# Side-chain changes in a minibinder against a Nocardia RloB domain protein

The target is an RloB domain-containing protein from Nocardia camponoti, possibly a single domain of it: MRRNRELDRNSRRGRSESPRLLIFTEDKYAGRSYFLGLKNQLRARGIDLGAEHGEPLNLVRSAVAKRDLAKRDPHTRYDEVWCVIDVEAPVPHPSLEDALTLARQQRVSVAIANPCFELWLYQHFEQVNGYRTSKHMAKALEELGRCNGYCVGHKDIQYSDFAPLVPKAVEHATALHSCVEANRHTNPWTDIHLLVQRIRAEHGCG

The starting design is a 75-residue minibinder: PRPGEELLLQVTIGPYQYFLERYRPGPIIAVYVDQKGQPEQRHEYDLRDPDDAEEVEEIKRRMRIYQRREREAAQ

Computed backbone of the complex, before any changes:
């Protein structure tokens, strides 16, 4: 088996190798499925997905706990830890600012979608202009009809529907940063494309 | 407020103000966001729809949490 023949962590950790990333997502369906699909497409052995999901503050706490447990062994420690977090609209989740403060204090990176992850998914197909609620984005993605199996009642996806369109999604997300005042409080806005690009740049070899 | 509208809750979150308003005498509640430099964003809920009613209750719960934080920070 090719995985059994890979140079082990002793050798890899001591050389110029792909960084080990730990990624937590708020939901166990679309968000997890997207990054799992990306990991599998790239054969990115250095990416692990967190097992816990939930509201922003608990998500960051879970990420910190997993990182701290893993760093007891130089061969399992993570170089970067990421949480993918929805702002939510119309009213943000009350734990959001505490989550962002904790992430900053604990050096956990955050990828934001305002209002929600469905914005990033939708941007694979079309740009979003103007304010959207989280409910509107989920409904719009369902109504778009391009996401095999996705509906408001079952919010999961198949990464293969998105994989060839990642460059378009990056372009759409980048365009939302063109205003100097645009930031995580802006709706719509996302920097998930930066995490995706980092993964592709660091793990994009066979 | 527009004629027939009653302001129920108002909070500031980050750089934006959020308003929950009831249109009288009907079952319509609107949430809108005053986003500086952007057109007013308005979303209406019909309380006759159980899904909308549930969403409005969550919005109220969140706005009340933020209001409490504003009062506590002012003290």
């Amino acid at each position: 088996m090719r995985r059994n023949r890979e140079l082990d962590r002793n050798s890899r950790r001591g050389r110029s190798e792909s960084p080990r990333l730990l990624i937590f997502t708020e939901d166990k369906y679309a968000g997890r499925s997207y990054f799992l699909g990306l990991k599998n497409q790239l054969r990115a052995r250095g990416i692990d997905l967190g097992a816990e999901h939930g509201e922003p503050l608990n998500l960051v706490r879970s990420a910190v706990a997993k990182r701290d447990l893993a760093k007891r062994d130089p061969h399992t420690r993570y170089d970067e830890v990421w949480c993918v977090i929805d702002v939510e609209a119309p009213v943000p989740h009350p734990s959001l600012e505490d989550a962002l403060t904790l992430a900053r204090q604990q050096r956990v990176s955050v990828a934001i979608a305002n209002p929600c992850f469905e914005l990033w998914l939708y941007q694979h197909f079309e740009q979003v202009n103007g304010y959207r609620t989280s409910k509107h984005m989920a409904k719009a993605l369902e109504e778009l009809g391009r996401c095999n199996g996705y509906c408001v009642g079952h919010k999961d996806i198949q990464y293969s529907d998105f994989a060839p369109l990642v460059p378009k999604a990056v372009e759409h997300a980048t365009a939302l940063h063109s205003c100097v005042e645009a930031n995580r409080h802006t709706n719509p806005w996302t920097d998930i494309h930066l995490l995706v690009q980092r993964i592709r740049a660091e793990h994009g070899c066979g | 407020p527009r004629p027939g509208e009653e302001l129920l809750l108002q909070v500031t979150i980050g750089p934006y103000q959020y308003f929950l308003e009831r249109y009288r005498p009907g079952p319509i509640i609107a949430v809108y966001v005053d986003q500086k430099g952007q057109p007013e964003q308005r979303h209406e809920y019909d309380l006759r729809d159980p899904d909308d009613a549930e969403e409005v209750e969550e919005i109220k719960r969140r706005m009340r949490i933020y209001q409490r934080r504003e009062r506590e920070a002012a003290q």

The site consists mostly of target loops. The proline-rich stretch from E88 to P94 meets the binder's helix and part of its sheet, while the sheet and an adjoining loop also reach Y131, T133 and H185. Residues numbered 88 or higher belong to the target, and all lower numbers refer to the binder.

All structures and outcomes here are computed rather than measured, with each effect inferred by comparing predicted complexes. Every step mutates the reference, meaning the best design so far.

## 1. P15K+Y18L

P15K+Y18L is expected to enhance affinity and becomes the reference. Loop residue 15 trades contact with the target's H185 for a light touch on T186. In the second strand, tyrosine 18 lay against P90 and P92, whereas leucine only grazes P90 and V91. Meanwhile, the binder's Y16 leaves H185 to meet Y131 and hydrogen-bond to the N187 backbone, and Y45 reaches K135. The gain may come from this resettling, though neither mutation can be credited alone.

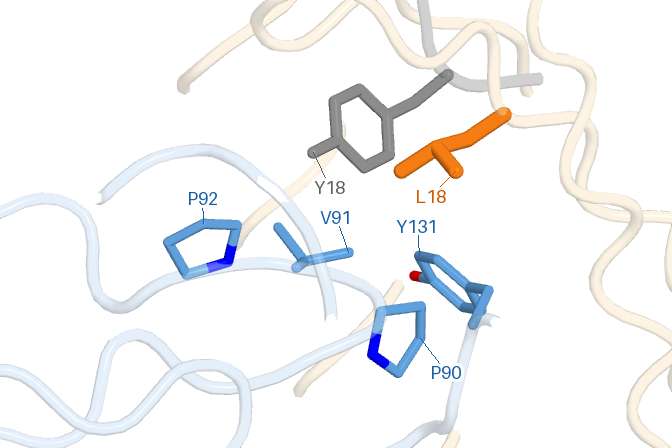
Y18L beside target residues P90, V91, P92 and Y131, with the old side chain gray, the new one orange and the target's residues blue. Only one of the repeated predictions is pictured each time, with dashes for its possible hydrogen bonds; a bond that most other predictions lack is treated as absent in the text.

## 2. K15F+Y16R

With K15F+Y16R, affinity is expected to fall sharply, and the pair is discarded. Neither new side chain keeps a steady contact, so Y16's links to the target's Y131 and N187 disappear. The binder's V31, V33 and Y45 also lose contacts. Removing the tyrosine is a plausible cause, but its effect cannot be separated from that of K15F.

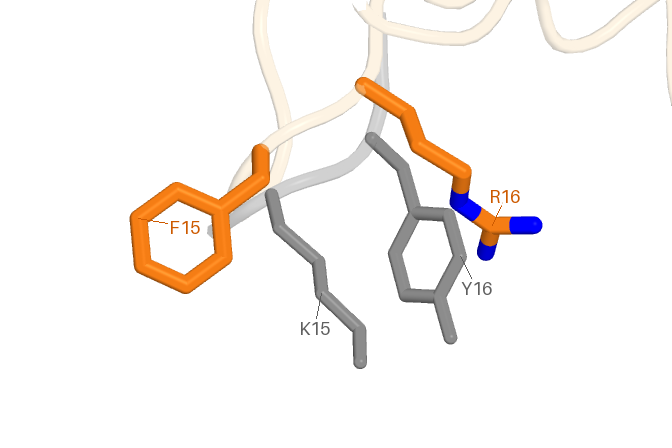
K15F+Y16R, with the old binder superposed on the new pose and no target residue near enough to draw.

## 3. D52E+R62N

D52E+R62N, in the binder's helix, is expected to reduce affinity greatly and is not kept. Glutamate 52 preserves the salt bridge to the target's K135. Asparagine 62 still meets V91 and P94, but loses arginine's salt bridge to E88, its hydrogen bond to the V91 backbone and its contacts with P92 and H93. These losses make R62N the likelier cause.

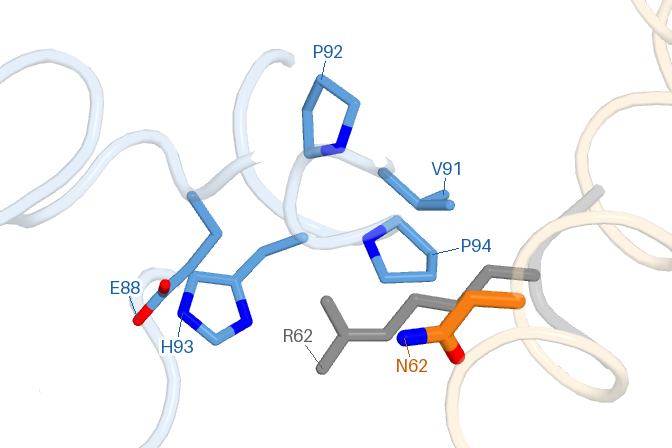
R62N with target residues E88, V91, P92, H93 and P94.

## 4. Q17R

Q17R, in the second strand, is expected to enhance affinity, and the reference now includes it. Neither glutamine nor arginine touches the target steadily, so the contacts do not explain the gain.

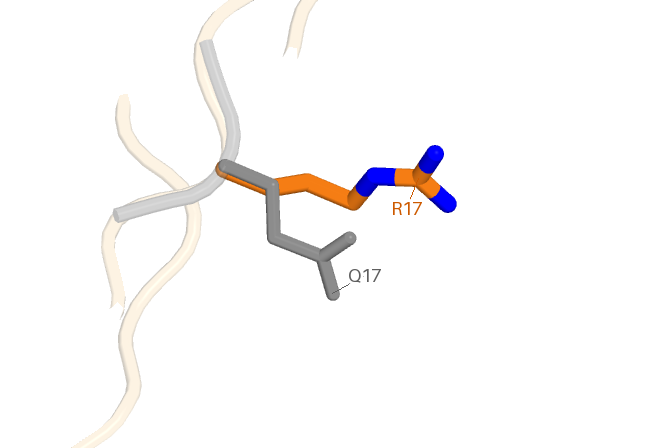
Q17R, with no target residue close enough to be drawn.

## 5. Q41L

For Q41L, the expectation is reduced affinity, so glutamine stays. In the fourth strand, Q41 rests against the target's Y131, while leucine finds no steady partner. The binder's H43 also loses Y131, although R42 gains it. A branched, nonpolar side chain seems less suited to this edge of the site.

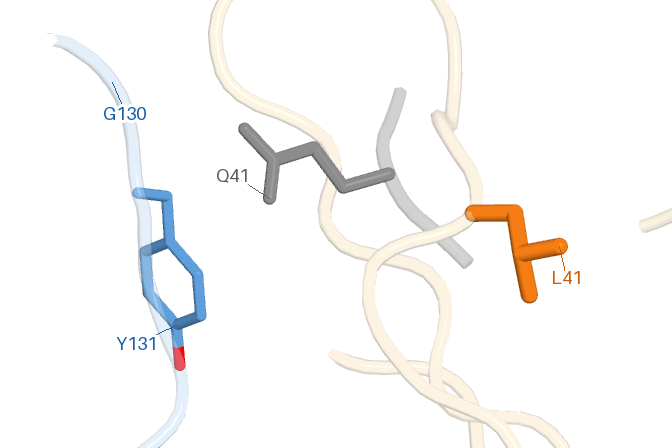
Q41L next to target residues G130 and Y131.

## 6. Y45I

Y45I is expected to reduce affinity substantially and is dropped. This fourth-strand tyrosine only brushes the target's P90, T133 and K135, but isoleucine reaches none of them steadily, and the binder's M63 loses V91. The ring may matter because it spans separate parts of the site.

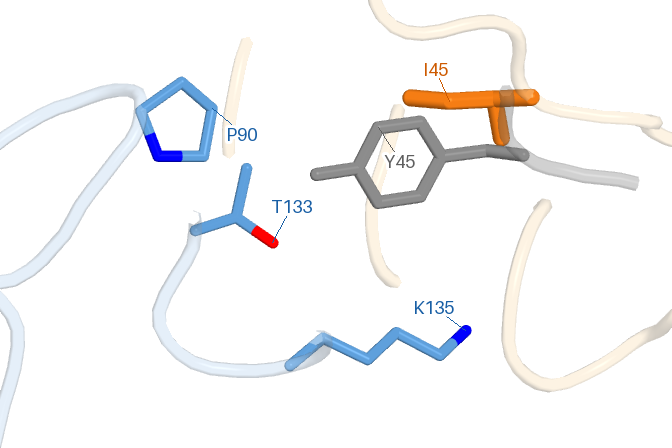
Y45I with target residues P90, T133 and K135.

## 7. E55F

E55F is expected to lower affinity, leaving the reference unchanged. The helix glutamate only skims the target's K135, whereas phenylalanine lies against both K135 and P90. The added contact does not explain the decline; perhaps the bulky ring is awkward to accommodate here.

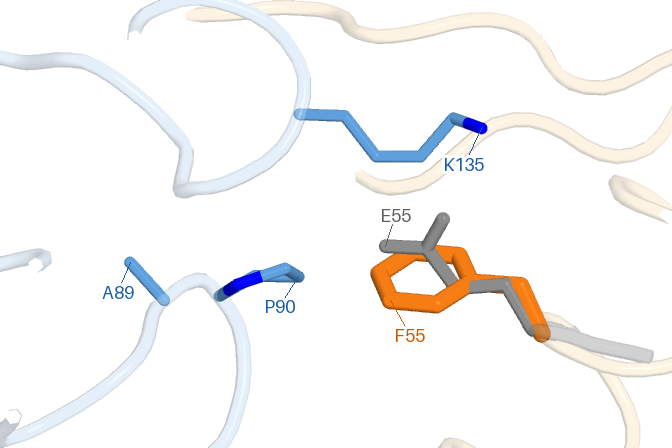
E55F beside target residues A89, P90 and K135.

## 8. I13M

I13M, in the first strand, is expected to reduce affinity and is set aside. Both side chains contact the target's P92, so the contacts offer no clear cause. Branched isoleucine may present a firmer surface to the proline ring than flexible methionine does.

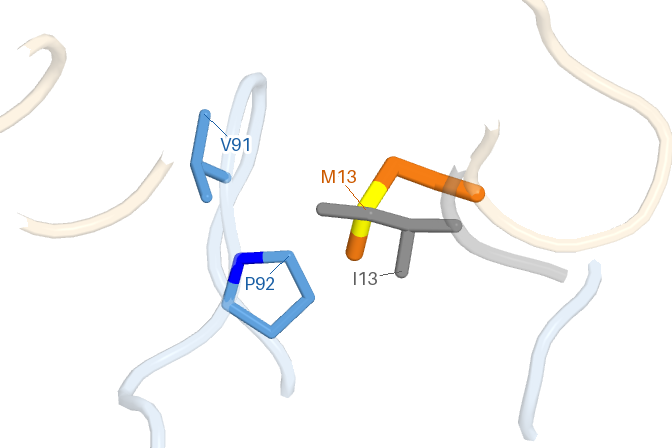
I13M near target residues V91 and P92.

## 9. Y66H

After Y66H, a large reduction in affinity is expected, and tyrosine is retained. From the helix, Y66 covers the target's V91, P92 and P94 and hydrogen-bonds to the backbone of P92 and H93. Histidine keeps only the P92 hydrogen bond and the P94 contact, probably because it is smaller and lacks the projecting hydroxyl. The binder's I13 and Y16 also lose their previous partners.

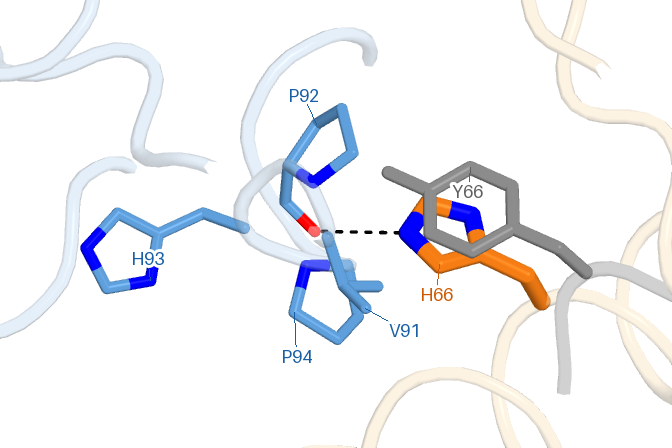
Y66H with target residues V91, P92, H93 and P94.

## 10. H43F

H43F is expected to enhance affinity and is carried forward. In the fourth strand, histidine meets the target's Y131 and T133, and phenylalanine extends this to R132 and the helical H136. The binder's E44 gains a backbone hydrogen bond to H136, I13 reaches V91 and L18 settles against P90, although Q41 no longer stacks against Y131. The larger, less polar ring appears to fill this surface better.

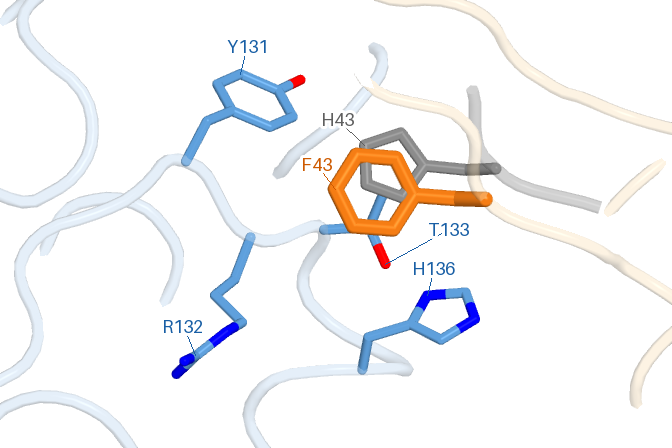
H43F among target residues Y131, R132, T133 and H136.

## 11. I59M

I59M is expected to leave affinity essentially unchanged and is not adopted. Isoleucine in the helix touches the target's P90, and methionine adds V91 without evident benefit. Either hydrophobic side chain seems adequate.

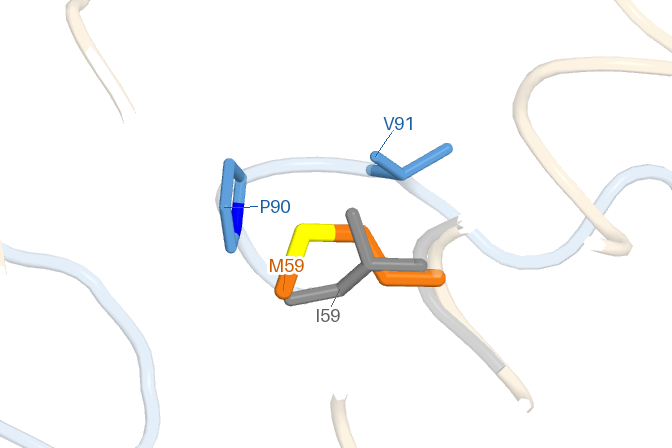
I59M beside target residues P90 and V91.

## 12. R62V

R62V is expected to reduce affinity, so arginine remains. Valine keeps contact with the target's V91 and P94 but no longer reaches P92 or H93. It can form neither the E88 salt bridge nor the hydrogen bond to V91, which probably accounts for the decline.

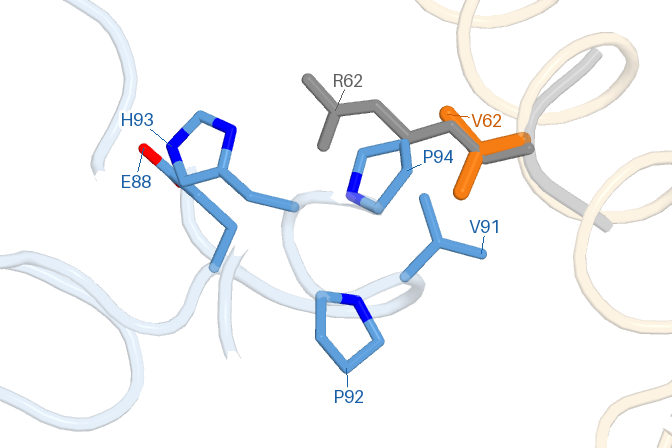
R62V with target residues E88, V91, P92, H93 and P94.

## 13. R62L

With R62L, the expected reduction in affinity is large, and the reference stands. Leucine keeps the same partners as valine, and the contacts do not clearly explain why it fares worse. Asparagine, valine and leucine all forfeit arginine's polar interactions, suggesting that this position needs length and positive charge together.

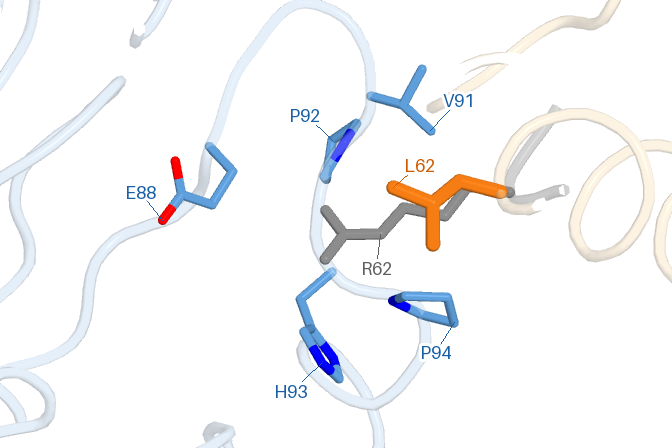
R62L against target residues E88, V91, P92, H93 and P94.

## 14. I13S

I13S is expected to reduce affinity markedly and is discarded. Small, polar serine loses the target's V91 and P92. Further away, the binder's F43 loses R132, and E44 its backbone hydrogen bonds to K135 and H136. Together with I13M, this suggests that hydrophobic bulk helps seat the sheet and that its shape matters too.

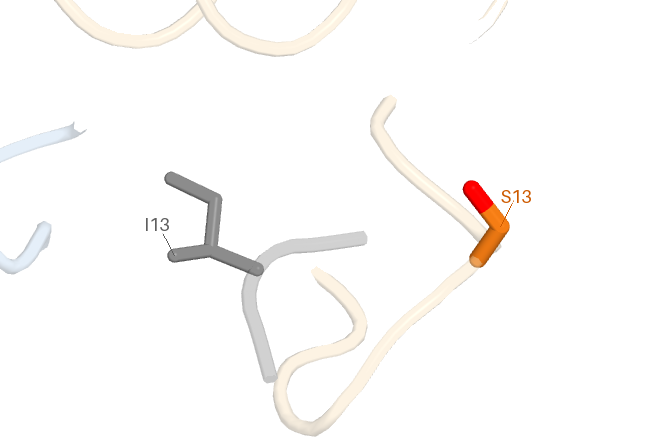
I13S, with the old binder overlaid on the new pose and no target residue within drawing range.

## 15. F43V+R69D

For F43V+R69D, a steep drop in affinity is expected, and neither mutation is kept. Valine 43 retains only the target's T133. In the helix, aspartate 69 loses both arginine's contact with P94 and its hydrogen bond to that backbone, which a carboxylate cannot donate. Either loss could be responsible.

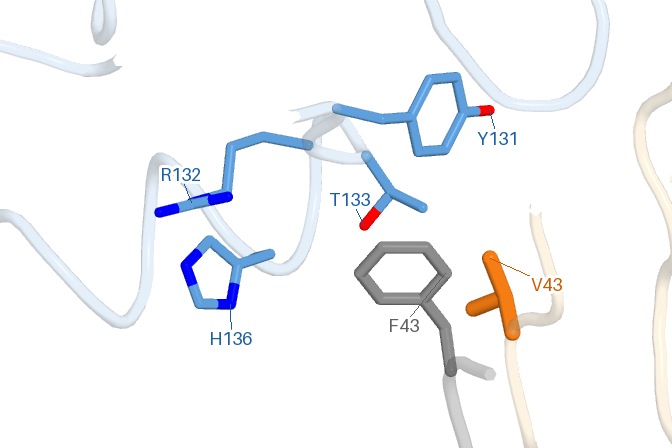
F43V with target residues Y131, R132, T133 and H136.

## 16. E55N

E55N is expected to have no appreciable effect on affinity, and the reference is retained. Asparagine gives up glutamate's faint contact with the target's K135. The charge therefore seems dispensable, which points to size or hydrophobicity as the difficulty with E55F.

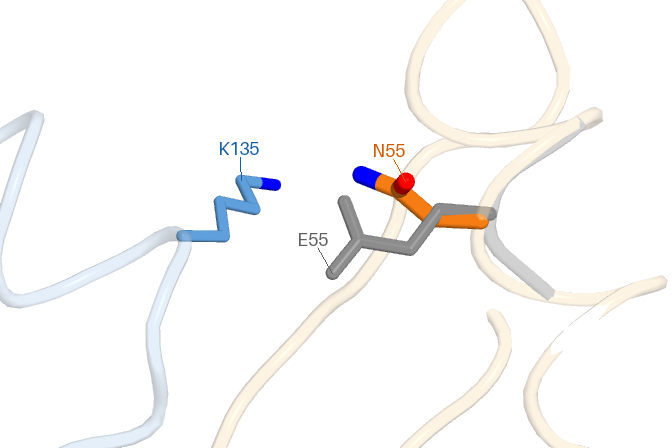
E55N near target residue K135.

## What the predictions favor

The best design carries P15K+Q17R+Y18L+H43F. It has a confidently modelled interface and is expected to have much higher affinity than the starting design.

Its sequence is: PRPGEELLLQVTIGKYRLFLERYRPGPIIAVYVDQKGQPEQRFEYDLRDPDDAEEVEEIKRRMRIYQRREREAAQ

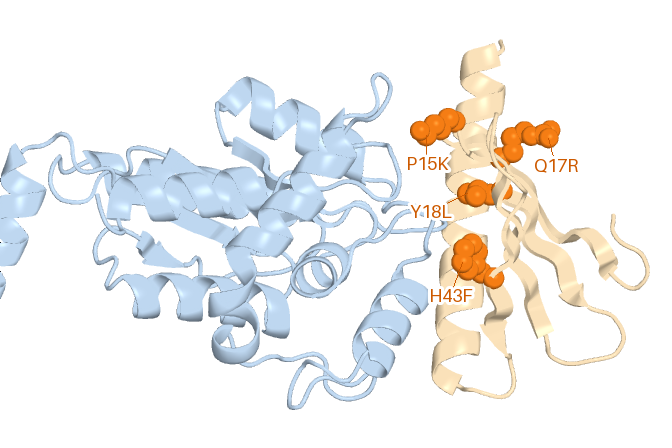
The whole final complex, with the target pale blue, the binder pale orange and side chains that differ from the start as orange spheres.

At the target's E88–P94 loop, the predictions favor side chains that combine nonpolar contact with polar interactions. Binder R62 pairs with E88 and hydrogen-bonds to the backbone, while Y66 covers the valine and prolines and adds backbone hydrogen bonds of its own. R69 engages P94, though it is never tested alone. Position 13 prefers a branched hydrophobic residue, and position 59 accepts isoleucine or methionine.

Along the target's Y131–H136 stretch, aromatic rings are favored: phenylalanine at binder position 43 and tyrosine at 45. Glutamine suits position 41, where it hydrogen-bonds to the Y131 backbone in the final model, and D52 pairs with K135. Y16 links Y131 to N187, with K15 hydrogen-bonding to T186 beside it, although their separate contributions are unresolved. R17 is favored without any steady contact.

The predictions argue against shorter, uncharged residues at 62, histidine at 66, isoleucine at 45, leucine at 41, serine or methionine at 13, and a bulky aromatic ring at 55.